Engineer: The target is a bacterial HPt domain-containing protein: MAIYYSLENLREIAEGDEDFLKELANAFLEEIPIDLGSITEAIHNDNRELAYQFAHKMKPNIEMFGIDGLKEITIIEEWSKTSKNKATVLPNLENVLVTLNHVFDELREDFQL

The starting binder is a nanobody: DVQLVESGGGLVQPGGSLRLSCAASGFTLSDHSTGWFRQAPGKEREFIGAILNGISLTYYAISERGRFTISRDNSKNTLYLQMNSLRPEDTAVYYCAAKYSPFSSIRLASLYDYWGQGTLVTVSS

This is the structural model for those sequences.
Amino acid sequence: MAIYYSLENLREIAEGDEDFLKELANAFLEEIPIDLGSITEAIHNDNRELAYQFAHKMKPNIEMFGIDGLKEITIIEEWSKTSKNKATVLPNLENVLVTLNHVFDELREDFQL
Amino acid sequence: DVQLVESGGGLVQPGGSLRLSCAASGFTLSDHSTGWFRQAPGKEREFIGAILNGISLTYYAISERGRFTISRDNSKNTLYLQMNSLRPEDTAVYYCAAKYSPFSSIRLASLYDYWGQGTLVTVSS
Repeated sequence: MAIYYSLENLREIAEGDEDFLKELANAFLEEIPIDLGSITEAIHNDNRELAYQFAHKMKPNIEMFGIDGLKEITIIEEWSKTSKNKATVLPNLENVLVTLNHVFDELREDFQL
Repeated sequence: DVQLVESGGGLVQPGGSLRLSCAASGFTLSDHSTGWFRQAPGKEREFIGAILNGISLTYYAISERGRFTISRDNSKNTLYLQMNSLRPEDTAVYYCAAKYSPFSSIRLASLYDYWGQGTLVTVSS
């Protein structure tokens, strides 16, 4: 049983197509690590426009895979529209990094990718 | 205002190919799951395939895998359906559609919020 993600929303989308579930997991593993690297770089470089763009892009994936991190990514997205120091969201970024790395490991194991 | 406008339909010989376009205005295609349906006379709308929101993954109806390809050009805000090896049973009105909800079935026409007017494809000798 996966600890850091859930198939509930994905099974609704796939309607029992197990090959499609594997395709979804593989696409996540190909794309989301790149996005995670991009948002990390954007935050550290204080690039608010890119931080917003990648936070916004990542939200549907976090929700679709049932990942506990929607609050954290939303805080980063909202921060990007303010003048607050990036230090205020570094803990949120760290939480997302840790959580998503666990998700990557579980997905690779569960789908043999 | 939100609009989806299909084009590229017409008459084509069996075995031929056709590329349909769906131009979106009033919203950004990449923010939504978007896809293609078709409806032959006297039949229900049939799912062809869709591109998911958030992940660059296209899901196709099992019967259409291998002949049809869906793609999206974000710079033109346009969805495409490339159809190869066309058969008379592919004759239908082809629709593009978009949905706001990311967590519901992508196959069920009733769950799509916006629809184009359709473009007719006729496959005949």

Where do they meet?

Analyst: On a mostly helical face of the target, where Ile13, Phe20, Leu24, Ala27, Phe28 and Met64 offer nonpolar surface, with acidic Glu15, Asp17, Glu31 and Glu63 nearby. The binder engages it mainly through its CDR2 and CDR3 loops. Numbering is sequential along each chain, not an antibody scheme. All structures and changes in binding here are predicted, not measured.

Engineer: The first design changes binder serine 104 to glycine in CDR3. The serine only grazes target Glu12 and Ile13. Is the variant a stronger binder?

Analyst: Yes, it is predicted to be far stronger, and it becomes the parent sequence, the basis for further edits. Glycine makes equally little contact, but binder Ile106 and Gly54 gain backbone hydrogen bonds to target Ile13 and Lys57, and binder Pro102 meets target Glu63. Glycine may permit a turn that seats its neighbours better.

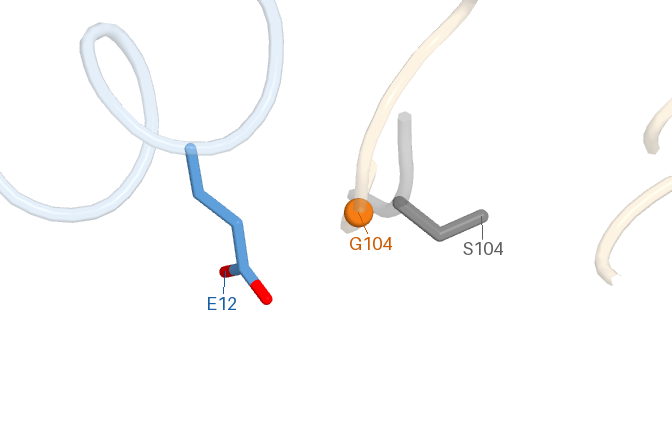
Serine 104 to glycine near target Glu12, with the old side chain gray, the new residue orange and target residues blue. Dashes in these pictures mark polar contacts in a single prediction; some don't hold up in repeat predictions, and the text doesn't count them.

Engineer: Categorise asparagine 53 to proline in CDR2 with phenylalanine 103 to glutamine in CDR3. The asparagine rests on target Pro60, the phenylalanine on target Asn9 and Glu63.

Analyst: Affinity-enhancing in the prediction, so both are carried forward. Binder Pro53 touches target Pro60 and Met64 and makes a backbone hydrogen bond to Asn61, while binder Gln103 bonds to the backbone of target Glu63. Either a stiffer loop or the new polar contacts could be responsible.

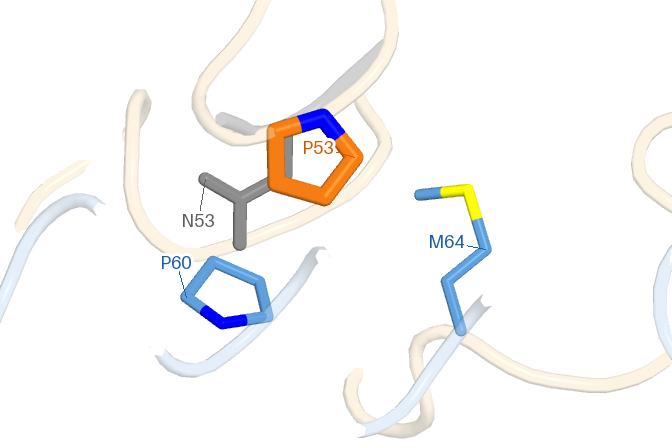
Asparagine 53 to proline, with target Pro60 and Met64.

Engineer: Next come serine 33 to proline, leucine 57 to alanine and glutamine 103 to leucine. The CDR1 serine has no lasting contact, the CDR2 leucine lies across target Phe20, Glu23, Leu24 and Ala27, and the glutamine bonds to target Glu63. Where does this design stand?

Analyst: Level with the parent sequence in predicted binding, so the edits are not kept. Binder Ala57 retains only target Leu24, while binder Leu103 lies against target Asn9, Glu63 and Met64. Gains and losses may cancel.

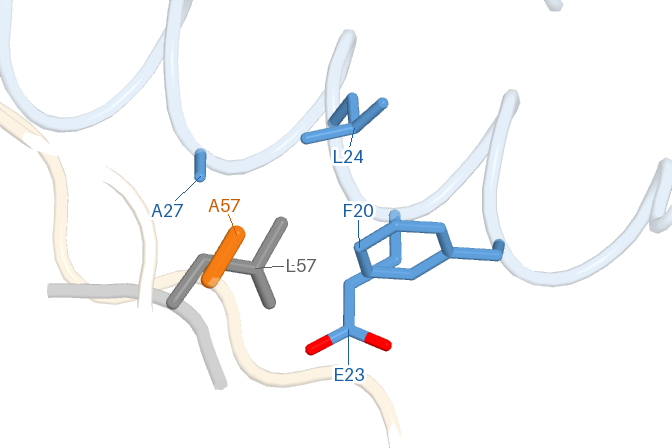
Leucine 57 to alanine, with target Phe20, Glu23, Leu24 and Ala27.

Engineer: Binder Ser56 hydrogen-bonds to target Glu31 through both backbone and side chain. Does serine 56 to alanine make a stronger binder?

Analyst: No, it is expected to bind about as well. Alanine hardly reaches Glu31, and the salt bridge from binder framework Arg65 to target Asp17 also goes, suggesting that neither link is essential.

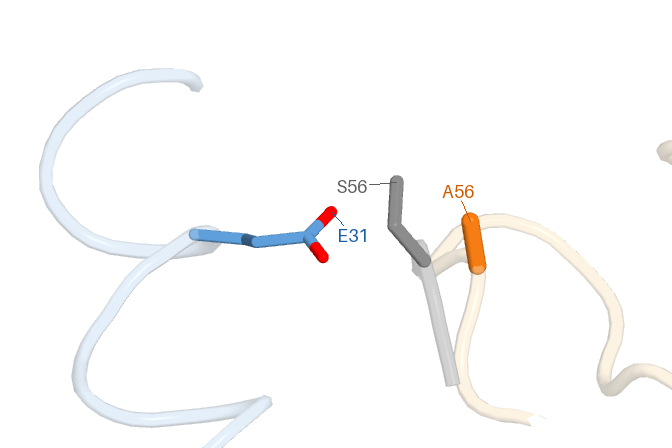
Serine 56 to alanine, with target Glu31.

Engineer: How would you categorise glycine 54 to asparagine with leucine 57 to valine? The glycine's backbone bonds to target Lys57, and the leucine spans target Phe20 to Ala27.

Analyst: Affinity-neutral, as modelled. The asparagine hydrogen-bonds to target Asp35, Asn61 and the Lys57 backbone, while the shorter valine loses target Ala27. The new bonds may only repay the cost of taking polar groups out of water.

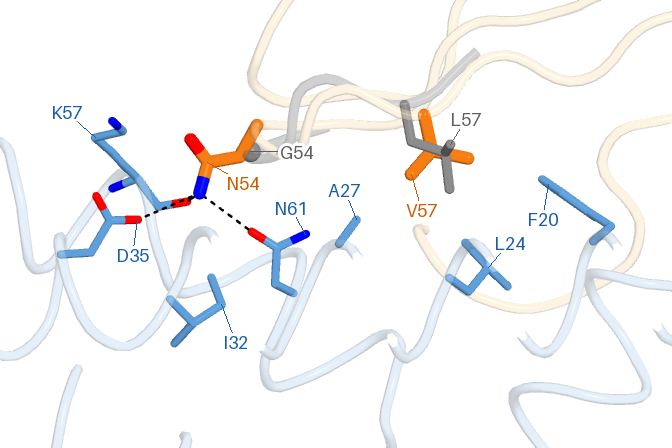
Glycine 54 to asparagine and leucine 57 to valine, with target Phe20, Ala27, Asp35, Lys57 and Asn61.

Engineer: Where does glutamine 103 to histidine stand? The glutamine bonds to the backbone of target Glu63.

Analyst: Its computed binding is level with the parent sequence. Histidine only brushes target Asn9 and Glu63, so the glutamine's bond probably contributes little.

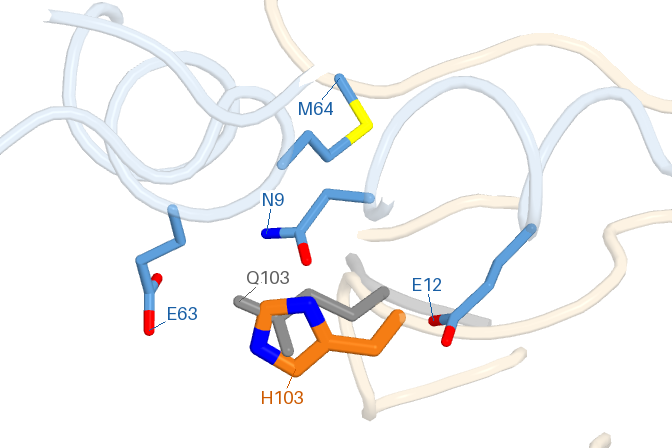
Glutamine 103 to histidine, with target Asn9, Glu12, Glu63 and Met64.

Engineer: Now take leucine 52 to phenylalanine, proline 53 to arginine and leucine 108 to arginine. Binder Leu52 touches target Met64, the proline meets target Pro60, Asn61 and Met64, and binder Leu108 in CDR3 has no stable partner. Is this a stronger binder?

Analyst: Yes, stronger by prediction, and it becomes the parent sequence. The phenylalanine reaches target Ile13, Phe20 and Met64. Binder Arg53 keeps only target Pro60, and binder Arg108 forms a salt bridge with target Glu15. Fuller nonpolar packing and charge pairing are both plausible causes, but their effects are not separated.

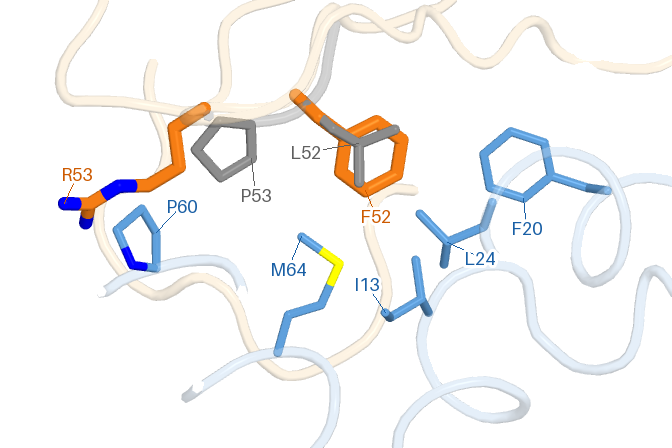
Leucine 52 to phenylalanine and proline 53 to arginine, with target Ile13, Phe20, Pro60 and Met64.

Engineer: Categorise phenylalanine 52 to valine, replacing that ring against target Ile13, Phe20 and Met64.

Analyst: Predicted to be affinity-neutral. Valine keeps Phe20 and Met64, and binder Ile106 now also touches target Phe20. A smaller nonpolar side chain appears sufficient.

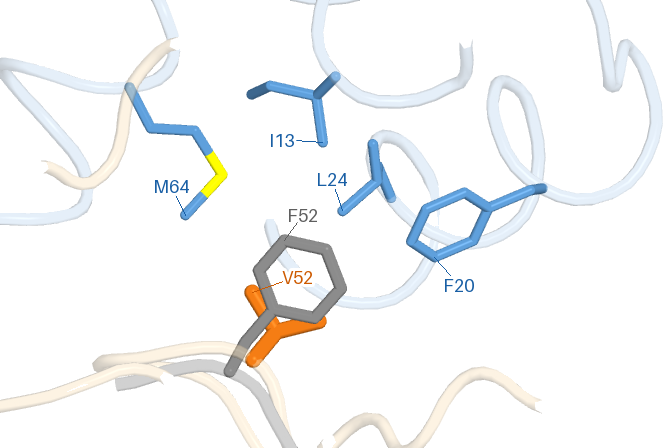
Phenylalanine 52 to valine, with target Ile13, Phe20, Leu24 and Met64.

Engineer: In CDR1, binder Asp31 hydrogen-bonds to target His56. Where does aspartate 31 to asparagine fall?

Analyst: Level with the parent sequence in modelled binding. Asparagine keeps the bond, which apparently needs no negative charge.

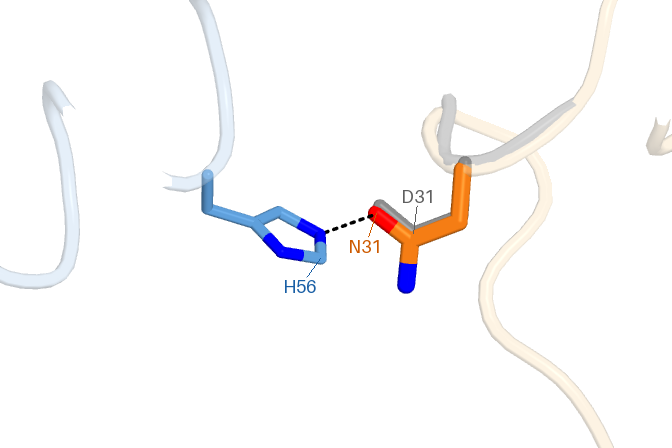
Aspartate 31 to asparagine, with target His56.

Engineer: Consider glycine 54 to serine, leucine 57 to methionine and tyrosine 59 to arginine, all in CDR2. The glycine bonds to target Lys57 and Asn61, and the leucine spans target Phe20 to Ala27. The tyrosine touches target Ala14 and Phe20 and bonds to Asp17. Is binding stronger?

Analyst: No, it is predicted to be weaker. Serine touches target Pro60 and Asn61 without glycine's backbone bonds. Methionine keeps leucine's contacts, and arginine pairs with target Asp17 and bonds to the Ile13 and Ala14 backbones. Losing glycine's bonds or tyrosine's ring may outweigh those additions.

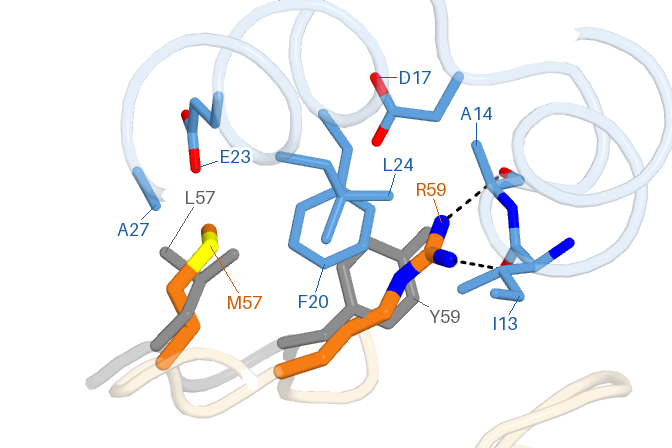
Leucine 57 to methionine and tyrosine 59 to arginine, with target Ala14, Asp17, Phe20 and Leu24.

Engineer: Categorise isoleucine 55 to asparagine with tyrosine 59 to glycine. The isoleucine sits against target Ala27, Phe28 and Asn61, the tyrosine against target Ala14, Asp17 and Phe20.

Analyst: Strongly affinity-reducing in the prediction. Asparagine offers just a hydrogen bond to Asn61, and glycine scarcely reaches Phe20. Both edits remove nonpolar packing, the likely cause, though their shares are unknown.

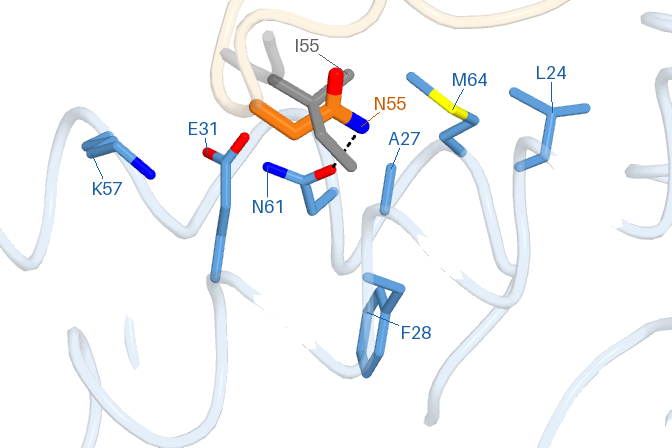
Isoleucine 55 to asparagine, with target Ala27, Phe28 and Asn61.

Engineer: Binder Pro102 in CDR3 rests on target Pro60, Glu63 and Met64. Where does proline 102 to leucine stand?

Analyst: Far behind the parent sequence in predicted binding. Leucine touches the same residues, but binder Gly54 and Gln103 lose their hydrogen bonds to target Lys57 and Glu63. Proline's compact, rigid ring probably holds a loop shape that leucine cannot.

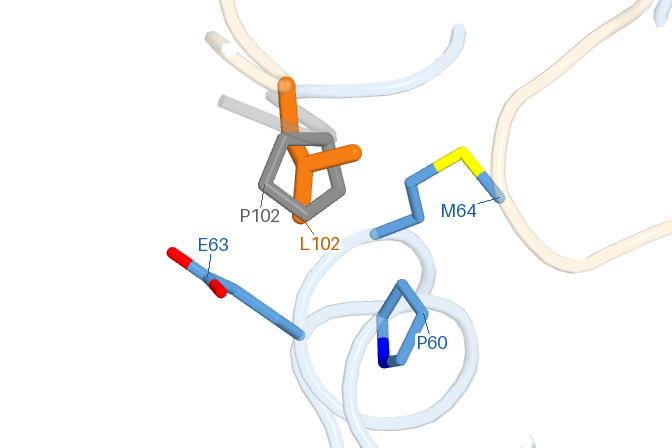
Proline 102 to leucine, with target Pro60, Glu63 and Met64.

Engineer: Another design combines phenylalanine 52 to leucine, proline 102 to arginine and isoleucine 106 to leucine. The phenylalanine touches target Ile13, Phe20 and Met64, the proline has the contacts just described, and the isoleucine meets target Ile13 through side chain and backbone. Is it a stronger binder?

Analyst: No, it is computed to be far weaker, despite a salt bridge from the arginine to target Glu63. Binder Leu52 keeps only target Phe20, and binder Leu106 lacks the backbone bond. Losing the proline is a likely contributor, since replacing it alone is also costly.

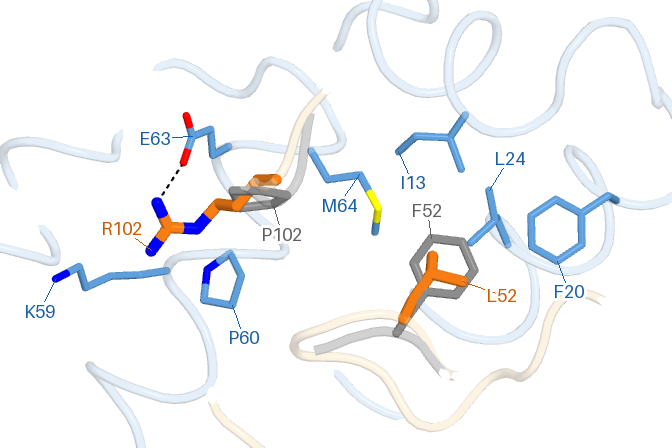
Proline 102 to arginine and phenylalanine 52 to leucine, with target Phe20, Pro60, Glu63 and Met64.

Engineer: Categorise serine 105 to arginine with arginine 107 to lysine. The serine hydrogen-bonds to target Glu15, while binder Arg107 forms a salt bridge there and bonds to the backbone of target Ala14.

Analyst: Affinity-neutral by prediction. Binder Arg105 leans on target Glu15, while binder Lys107 hardly touches it and binder Arg108 loses its salt bridge. The contacts do not explain why so little changes.

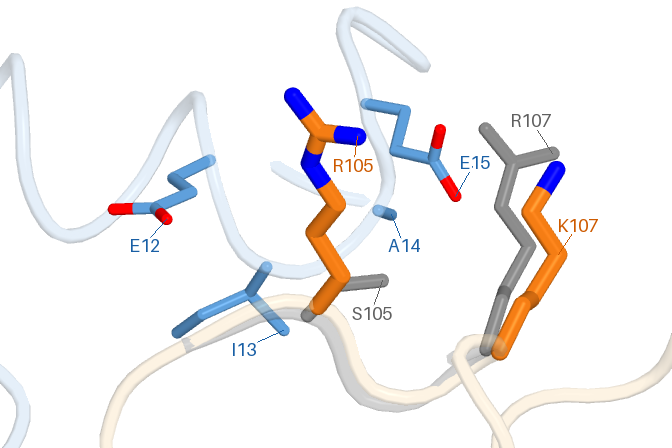
Serine 105 to arginine and arginine 107 to lysine, with target Glu12, Ile13, Ala14 and Glu15.

Engineer: Where do phenylalanine 52 to leucine, glutamine 103 to leucine and serine 105 to proline leave the binder? The phenylalanine touches target Ile13, Phe20 and Met64, and the other two bond to target Glu63 and Glu15 respectively.

Analyst: Level with the parent sequence in expected affinity. Binder Leu52 meets target Phe20 and Leu24, binder Leu103 meets target Asn9, Glu63 and Met64, and the proline meets target Glu12 and Glu15. Packing may substitute for the hydrogen bonds.

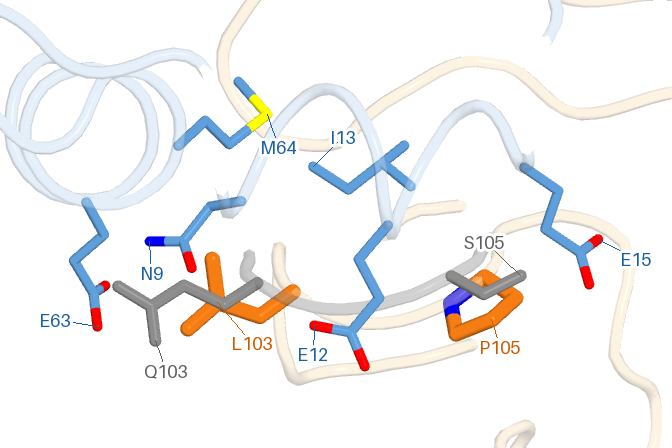
Glutamine 103 to leucine and serine 105 to proline, with target Asn9, Glu12, Glu15, Glu63 and Met64.

Engineer: Does glycine 104 to asparagine with serine 105 to glycine bind more strongly? The original glycine skims target Glu12 and Ile13, and the serine bonds to target Glu15.

Analyst: No, modelled binding is far weaker. Neither new residue makes much contact, binder Pro102 loses target Pro60 and Met64, and binder Gln103 loses its hydrogen bond. Since position 105 tolerates arginine and proline, losing Gly104 is the likelier cause, though added flexibility at 105 could contribute.

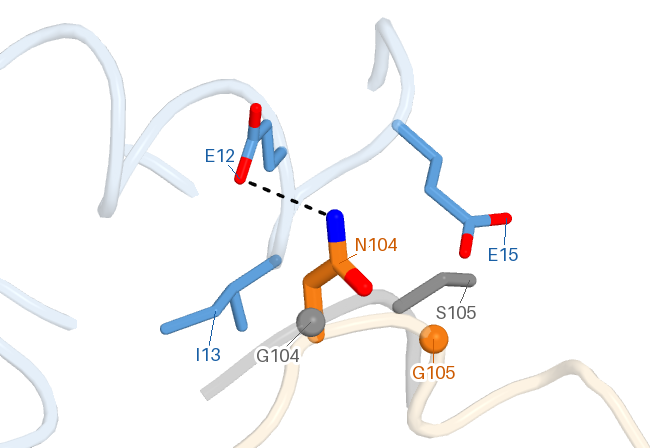
Glycine 104 to asparagine and serine 105 to glycine, with target Glu12, Ile13 and Glu15.

Engineer: Categorise serine 56 to isoleucine, where the serine hydrogen-bonds to target Glu31.

Analyst: Affinity-neutral, as computed. Isoleucine keeps the backbone bond and rests against Glu31. As with alanine, the hydroxyl seems dispensable.

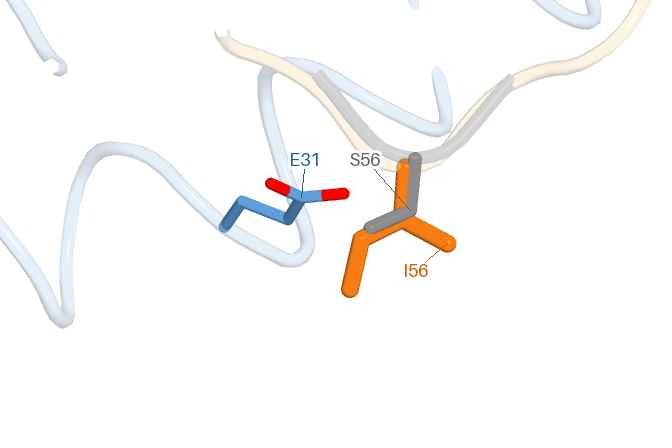
Serine 56 to isoleucine, with target Glu31.

Engineer: Where does glycine 54 to tyrosine with isoleucine 106 to leucine stand? The glycine's backbone bonds to target Lys57 and Asn61, and the isoleucine holds target Ile13.

Analyst: Far behind the parent sequence in predicted binding. Tyrosine bonds to target His56 and Asn61 but loses the Lys57 bond. Leucine only grazes target Ile13, and binder Arg107 loses its salt bridge. Either bulk at 54 or altered branching at 106 could unseat the loops.

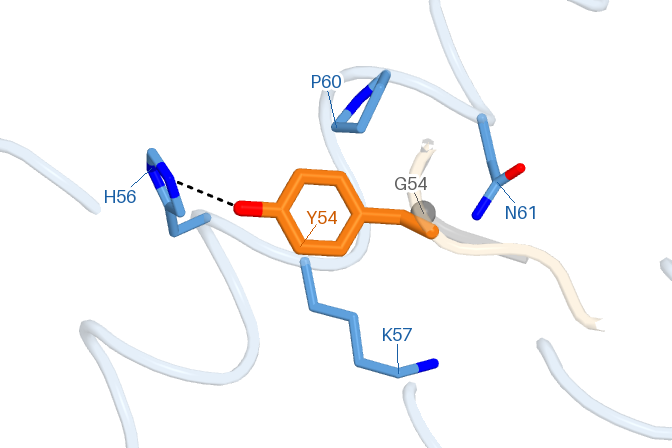
Glycine 54 to tyrosine, with target His56, Lys57, Pro60 and Asn61.

Engineer: Which design is best overall?

Analyst: The one carrying leucine 52 to phenylalanine, asparagine 53 to arginine, phenylalanine 103 to glutamine, serine 104 to glycine and leucine 108 to arginine. It is predicted to bind far better than the start, with a confidently modelled interface. Its sequence is: DVQLVESGGGLVQPGGSLRLSCAASGFTLSDHSTGWFRQAPGKEREFIGAIFRGISLTYYAISERGRFTISRDNSKNTLYLQMNSLRPEDTAVYYCAAKYSPQGSIRRASLYDYWGQGTLVTVSS

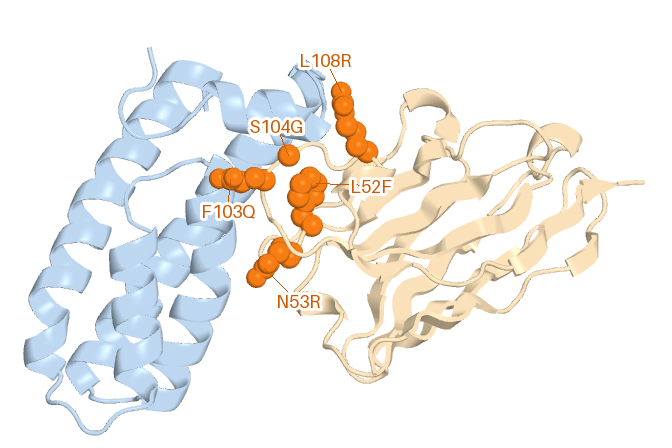
The final complex, with the target pale blue, the binder pale orange and side chains that differ from the start as orange spheres.

Engineer: What does this target want from a binder?

Analyst: The predictions most clearly favor binder Pro102, against target Pro60, Glu63 and Met64, and binder Gly104. Single edits support both, and both probably shape CDR3. They also favor keeping binder Gly54 for its backbone bonds, Ile55 on target Ala27 and Phe28, Tyr59 on target Asp17 and Phe20, and Ile106 on target Ile13, although that evidence comes from combined edits.

Binder position 52 accepts nonpolar side chains of several sizes, and positions 31, 56, 57, 103 and 105 allow some variation. Positive charge near target Glu15 fits, though no single salt bridge there appears essential. The predictions argue against replacing binder Pro102 or Gly104, stripping nonpolar bulk from positions 55 and 59 together, or trading backbone fit for extra side-chain bonds.